The target was HybE, a [NiFe]-hydrogenase assembly chaperone from Thiotrichaceae, modelled from a sequence that may represent one domain.

Target sequence: MPNEPRVALLVDYFQRIAETQMRDVPILNPQLHVQAIDFQPLADQTWLGVLLTPWFMNLIWLTQVQEAFQLGESRDLQLDSGTYSLQLNYADGIGSFYSASLFSPVLQFTDQATAVLVGEQVLQQLLTPSHNSAAQTSAAKSAKLSRRDFLRGQFS

Starting minibinder of 63 residues: MSEEIKELYEKGKEILKEEGLEAVLELFEEKLERSKDSPDIAHLIQFIQNFINYYIYEQENSQ

The site combined a helix (target Y13, F14, I17), strands (F56, N58, Q87, N89) and loops, including Q21 to I27 and S104 to P105. The binder's third helix supplied most contacts, with its second helix alongside. All structures and outcomes here were computed, and no affinity was measured.

## Step 1: position 21

The first replacement was L to I at position 21, where leucine had rested against target Q21. Predicted binding improved, and the variant became the parent sequence. Isoleucine made no lasting target contact, while target P26 exchanged binder E29 for L32 as a partner. A small adjustment of the second helix may have been responsible.

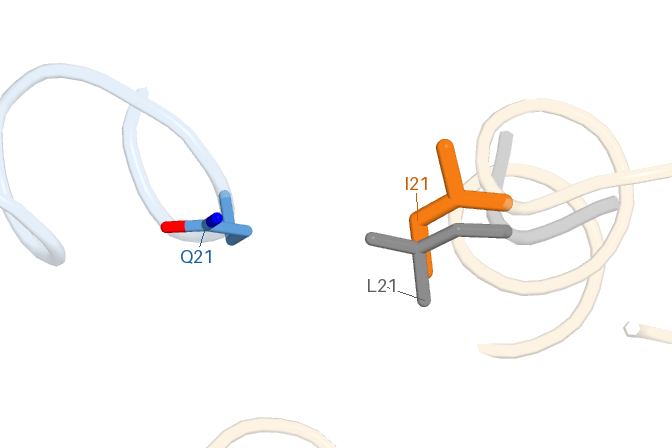
L to I at position 21 near target Q21, with the old side chain gray, the new one orange and target residues blue. Dashes in these pictures mark polar contacts in a single prediction; a bond that most other predictions lack is treated as absent in the text.

## Step 2: positions 41 and 56

I to L at position 41 accompanied I to V at position 56. The isoleucines had touched target P105 and target Y13 and I17, respectively. The modelled interaction lost much of its strength, and the parent was kept. No reliable binding arrangement emerged, so neither conservative change could be singled out.

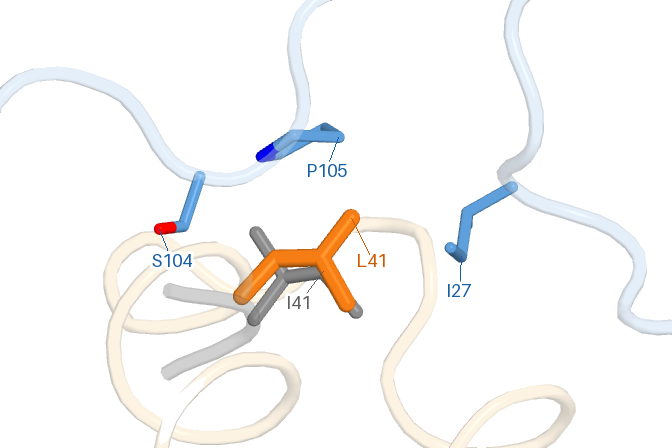
I to L at position 41, overlaid on the earlier pose, with target I27, S104 and P105.

## Step 3: positions 29 and 42

E to F at position 29 came with A to S at position 42. Glutamate had only grazed target D24 and P26, and alanine had met target S104. With both in place, the target was predicted to be engaged better, and both were carried forward. Serine retained the S104 contact, while phenylalanine covered target M22, D24, V25 and P26. Binder K36 and I48 also reached this loop. The broad ring plausibly suited its largely nonpolar surface, although the pairing left the credit uncertain.

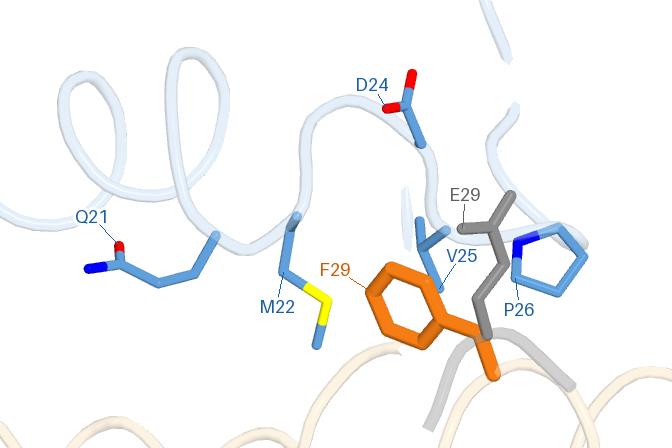
E to F at position 29, beside target M22 and D24 to P26.

## Step 4: positions 56 and 60

I to E at position 56 was paired with E to K at position 60. Isoleucine had contacted target Y13 and I17, and glutamate had lain against the like-charged target D92. Predicted binding held, and the parent stayed. Binder E56 added a salt bridge to target R16 and a hydrogen bond to Q21, while binder K60 formed a salt bridge with D92. Such pairs may barely repay the cost of shedding water.

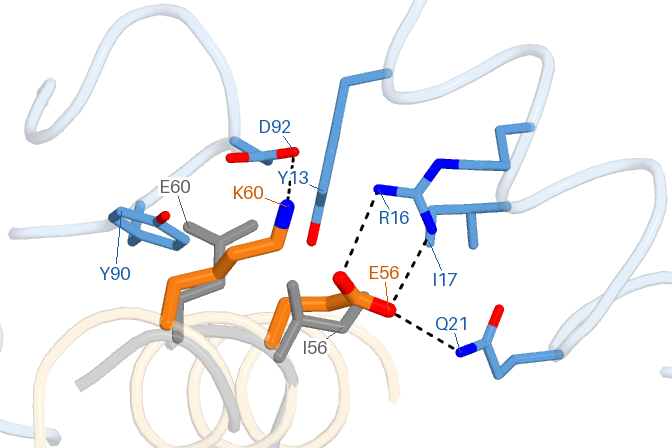
I to E at position 56 and E to K at position 60, with target R16, Q21 and D92.

## Step 5: positions 42 and 60

S to Y at position 42 and E to A at position 60 altered the residues touching target S104 and D92, respectively. The computed interaction fell far below the parent's, and the variant was dropped. It had no dependable pose. Tyrosine may have crowded a space that had accommodated alanine and serine, but it was not tested alone.

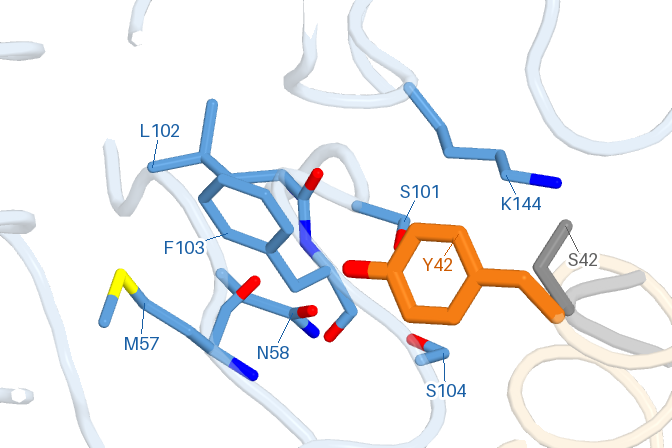
S to Y at position 42, overlaid on the earlier pose, near target N58 and S101 to S104.

## Step 6: positions 6 and 29

K to Q at position 6, which had no regular target partner, joined F to L at position 29, whose ring had covered target M22 and D24 to P26. Predicted engagement was much worse, so the parent remained. Leucine reached only target V25, and binder L32, E33 and K36 all lost target P26. The missing ring seemed the likelier cause, since position 6 still made no steady contact.

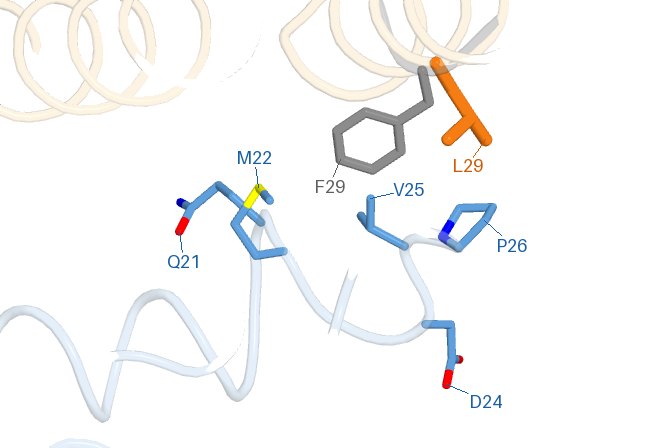
F to L at position 29, beside target M22 and D24 to P26.

## Step 7: position 29

F to N at position 29 exchanged the same loop-covering ring for a polar amide. Predicted binding worsened, and phenylalanine was retained. Asparagine met only target P26, while binder K36 lost target I27 and binder I48 lost target M22. The ring therefore appeared to support neighbouring contacts too.

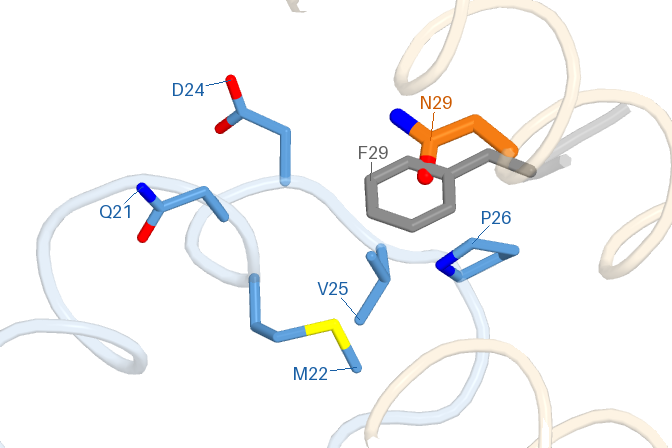
F to N at position 29, beside target M22 and D24 to P26.

## Step 8: position 56

I to E at position 56, the contact with target Y13 and I17, was next made alone. The modelled interaction kept the strength of the parent, which stayed in place. Glutamate again bonded to target R16 and Q21 and retained Y13, but lost I17. Polar gains apparently balanced the reduced nonpolar contact.

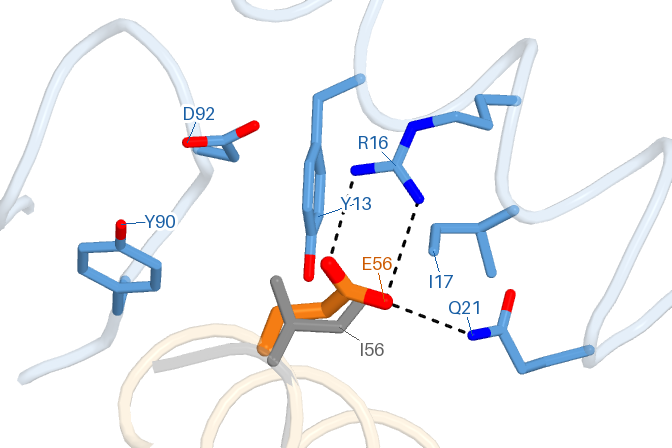
I to E at position 56, with target Y13, R16, I17 and Q21.

## Step 9: positions 45 and 49

I to Q at position 45 accompanied Q to M at position 49. Isoleucine had nestled against target I27, S104 and P105, while glutamine had touched target F14 and F56 and hydrogen-bonded to W55. The target was predicted to be engaged far worse, and the pair was discarded. No credible pose was found. A polar group in a mostly nonpolar patch, the missing hydrogen bond, or both could have been responsible.

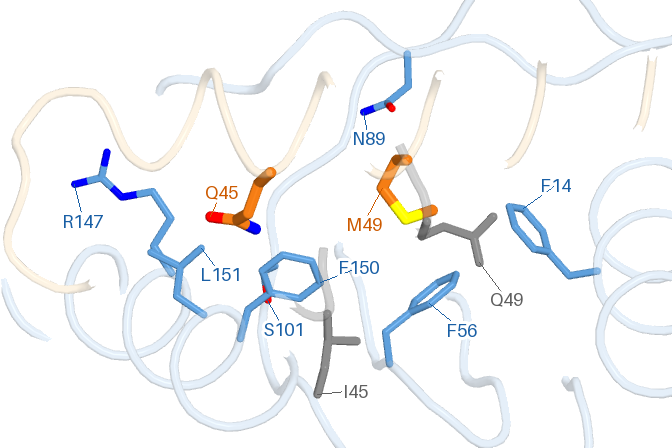
Q to M at position 49 and I to Q at position 45, with target F14, F56 and N89.

## Step 10: positions 36 and 47

K to E at position 36 came with F to A at position 47. Lysine had leaned on target P26 and I27, whereas phenylalanine had no steady target partner. Computed binding worsened, and the parent stood. Neither new residue held a contact, and the binder shifted toward target L71, with binder F29 and L32 losing target P26. Either the long lysine chain or internal support from F47 may have steadied the original placement.

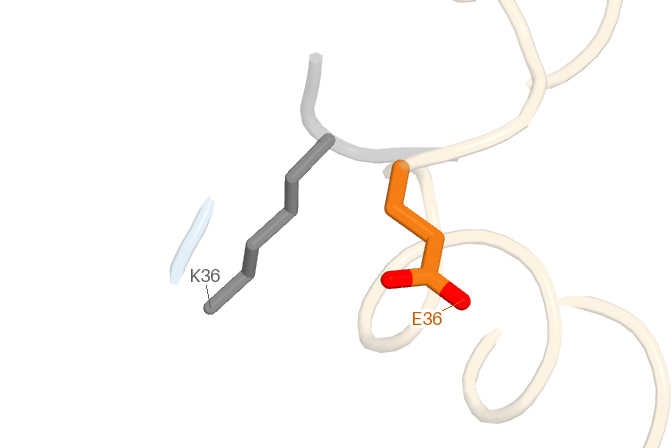
K to E at position 36, with the old binder overlaid on the new pose and no target residue near enough to draw.

## Step 11: positions 50 and 53

N to L at position 50 was combined with N to G at position 53. The first asparagine had hydrogen-bonded to target Q87 and N89, the second to target Y13 and N89. The predicted interaction lost considerable strength, and neither replacement was kept. The binder lay differently, with leucine against target I27, W55 and P105 and glycine skimming S104 and P105. The amides had perhaps jointly fixed the helix's position.

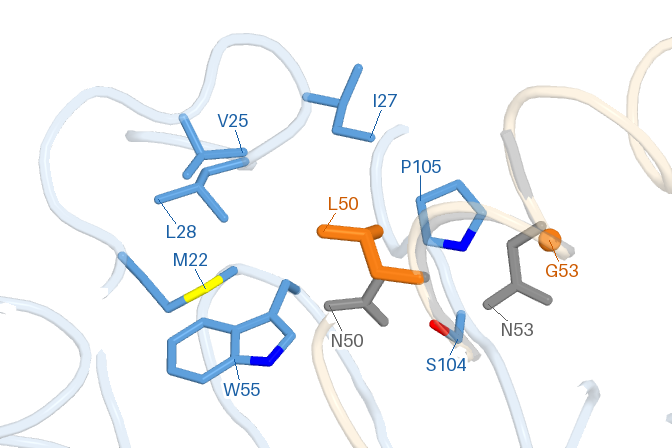
N to L at position 50 and N to G at position 53, with the old binder overlaid on the new pose near target I27, W55 and P105.

## Step 12: position 49

Q to T at position 49 shortened the residue that had met target F14, W55 and F56. Modelled engagement matched that of the parent, which was retained. Threonine lost F14 but preserved the F56 contact and the hydrogen bond to W55, suggesting that a smaller polar group sufficed.

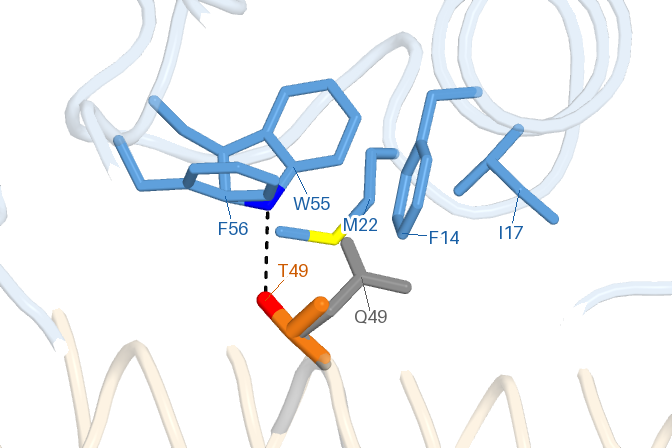
Q to T at position 49, with target F14, W55 and F56.

## Step 13: position 54

Y to F at position 54 removed the hydroxyl from a ring resting on target L71. Predicted binding held, leaving the parent unchanged. Phenylalanine touched both target F69 and L71, so the hydroxyl seemed dispensable on this hydrophobic patch.

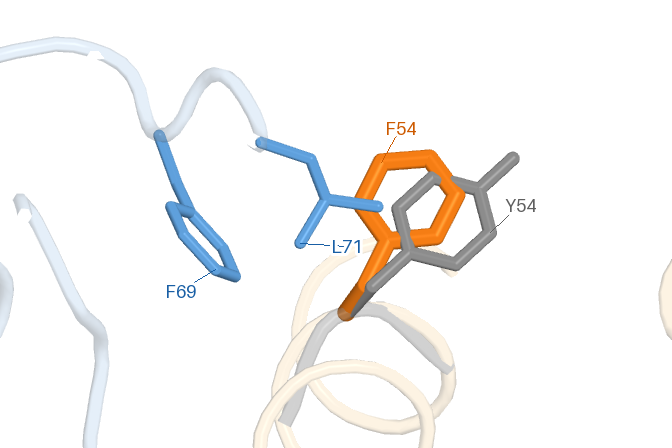
Y to F at position 54, with target F69 and L71.

## Step 14: position 29

F to S at position 29 placed a small hydroxyl side chain where the ring had spanned target M22 and D24 to P26. The computed interaction lost strength, and the variant was set aside. Serine scarcely reached target V25 and P26, and binder K36 and I48 lost their hold on the loop, again pointing to a need for broad coverage.

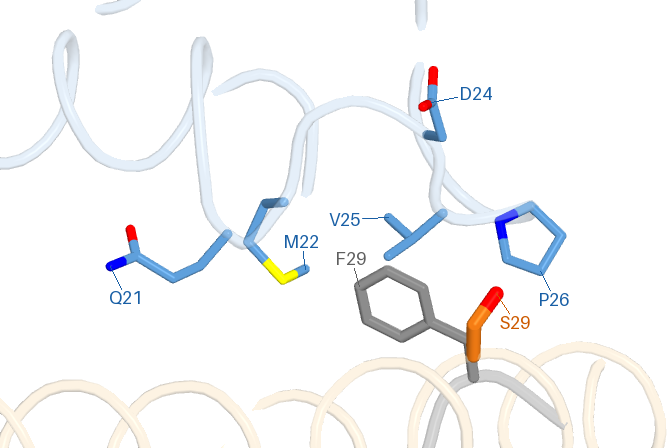
F to S at position 29, beside target M22 and D24 to P26.

## Step 15: position 45

I to F at position 45 enlarged the side chain lying among target I27, S104 and P105. The target was predicted to be engaged much worse, so isoleucine stayed. No trustworthy pose remained. As both residues are hydrophobic, this spot probably demanded a particular size and shape.

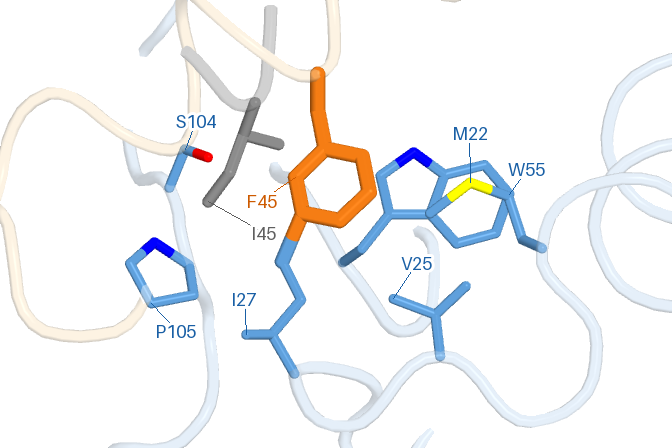
I to F at position 45, with target I27, W55, S104 and P105.

## Step 16: positions 29 and 33

F to L at position 29 recurred with E to I at position 33. The ring had covered the loop around target V25, and glutamate had touched target P26. Predicted binding worsened greatly, and the parent was kept. Isoleucine maintained the P26 contact, but leucine again reached only V25, and binder L32 and K36 lost loop contacts. The contacts did not explain why both leucine variants fared worse than asparagine or serine.

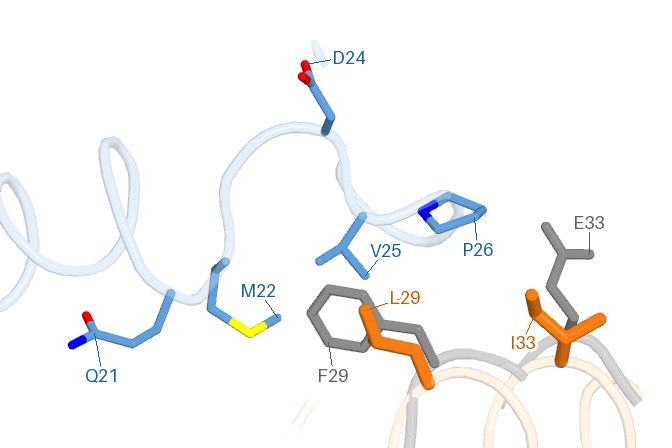
F to L at position 29 and E to I at position 33, beside target M22 and D24 to P26.

## Step 17: position 33

E to I at position 33, beside target P26, was then made alone. The modelled interaction kept its strength, and the parent stayed. Isoleucine still met P26, although a few contacts elsewhere lapsed, including the bond from binder N50 to target Q87. This tolerance implicated leucine at position 29 in the preceding loss.

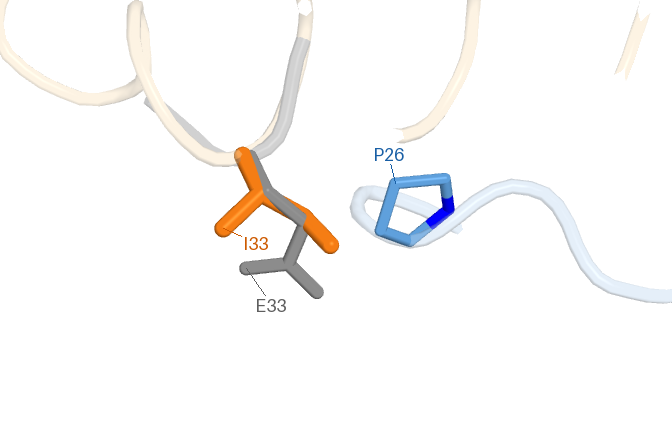
E to I at position 33, with target P26.

## Step 18: positions 41 and 50

I to V at position 41, against target P105, accompanied N to G at position 50, which had hydrogen-bonded to target Q87 and N89. Predicted engagement equalled that of the parent, which was retained. Valine preserved the P105 contact, while glycine merely brushed target F69, L71 and N89. The bonds from position 50 thus appeared dispensable, so the loss in step 11 more likely arose from introducing leucine or removing binder N53.

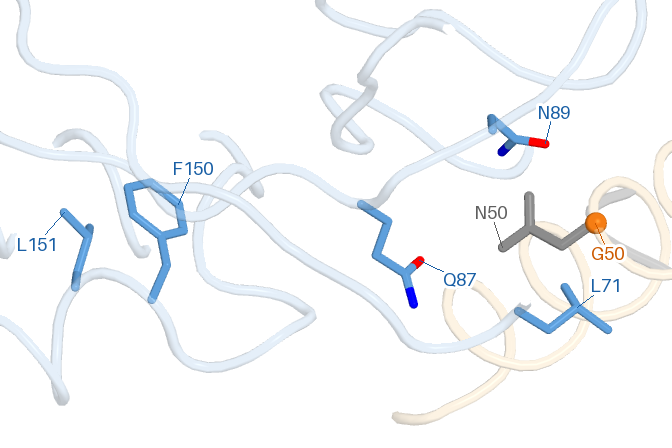
N to G at position 50, with target L71, Q87 and N89.

## The resulting design

The best design came from step 3, with isoleucine at position 21, phenylalanine at 29 and serine at 42. It had a confidently modelled interface and was predicted to bind far better than the start.

Final sequence: MSEEIKELYEKGKEILKEEGIEAVLELFFEKLERSKDSPDISHLIQFIQNFINYYIYEQENSQ

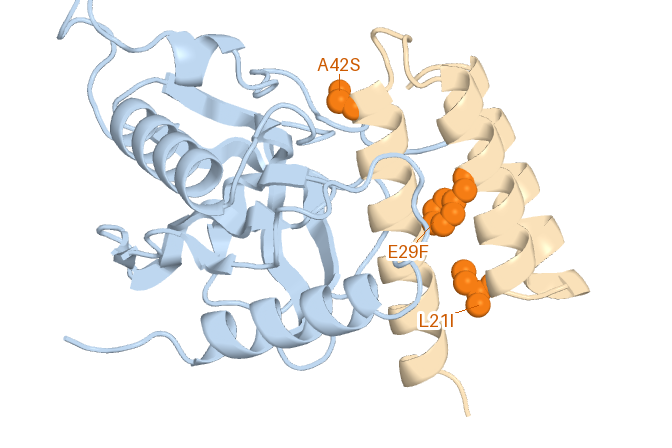
The final complex, with the target pale blue, the binder pale orange and side chains differing from the start as orange spheres.

The predictions favored two nonpolar anchors on the binder: an aromatic ring at position 29 across target M22 to P26, and isoleucine at position 45 against target I27, S104 and P105. Between and beside these contacts, they were consistent with a small residue at position 42, glutamine or threonine at 49 bonding to target W55, and asparagine at 53 bonding to target Y13 and N89, though the evidence for 42 and 53 came from paired replacements. Binder Q46, bonded to target N58, S101 and S104, and binder I52 and Y57 also carried the interface but were never varied.

Positions 33, 41, 50, 54 and 56 each tolerated a replacement, and added salt bridges brought no predicted gain. The predictions argued against leucine or small polar residues at position 29 and phenylalanine at 45 and, less conclusively, against tyrosine at 42 or changing both asparagines at 50 and 53 together.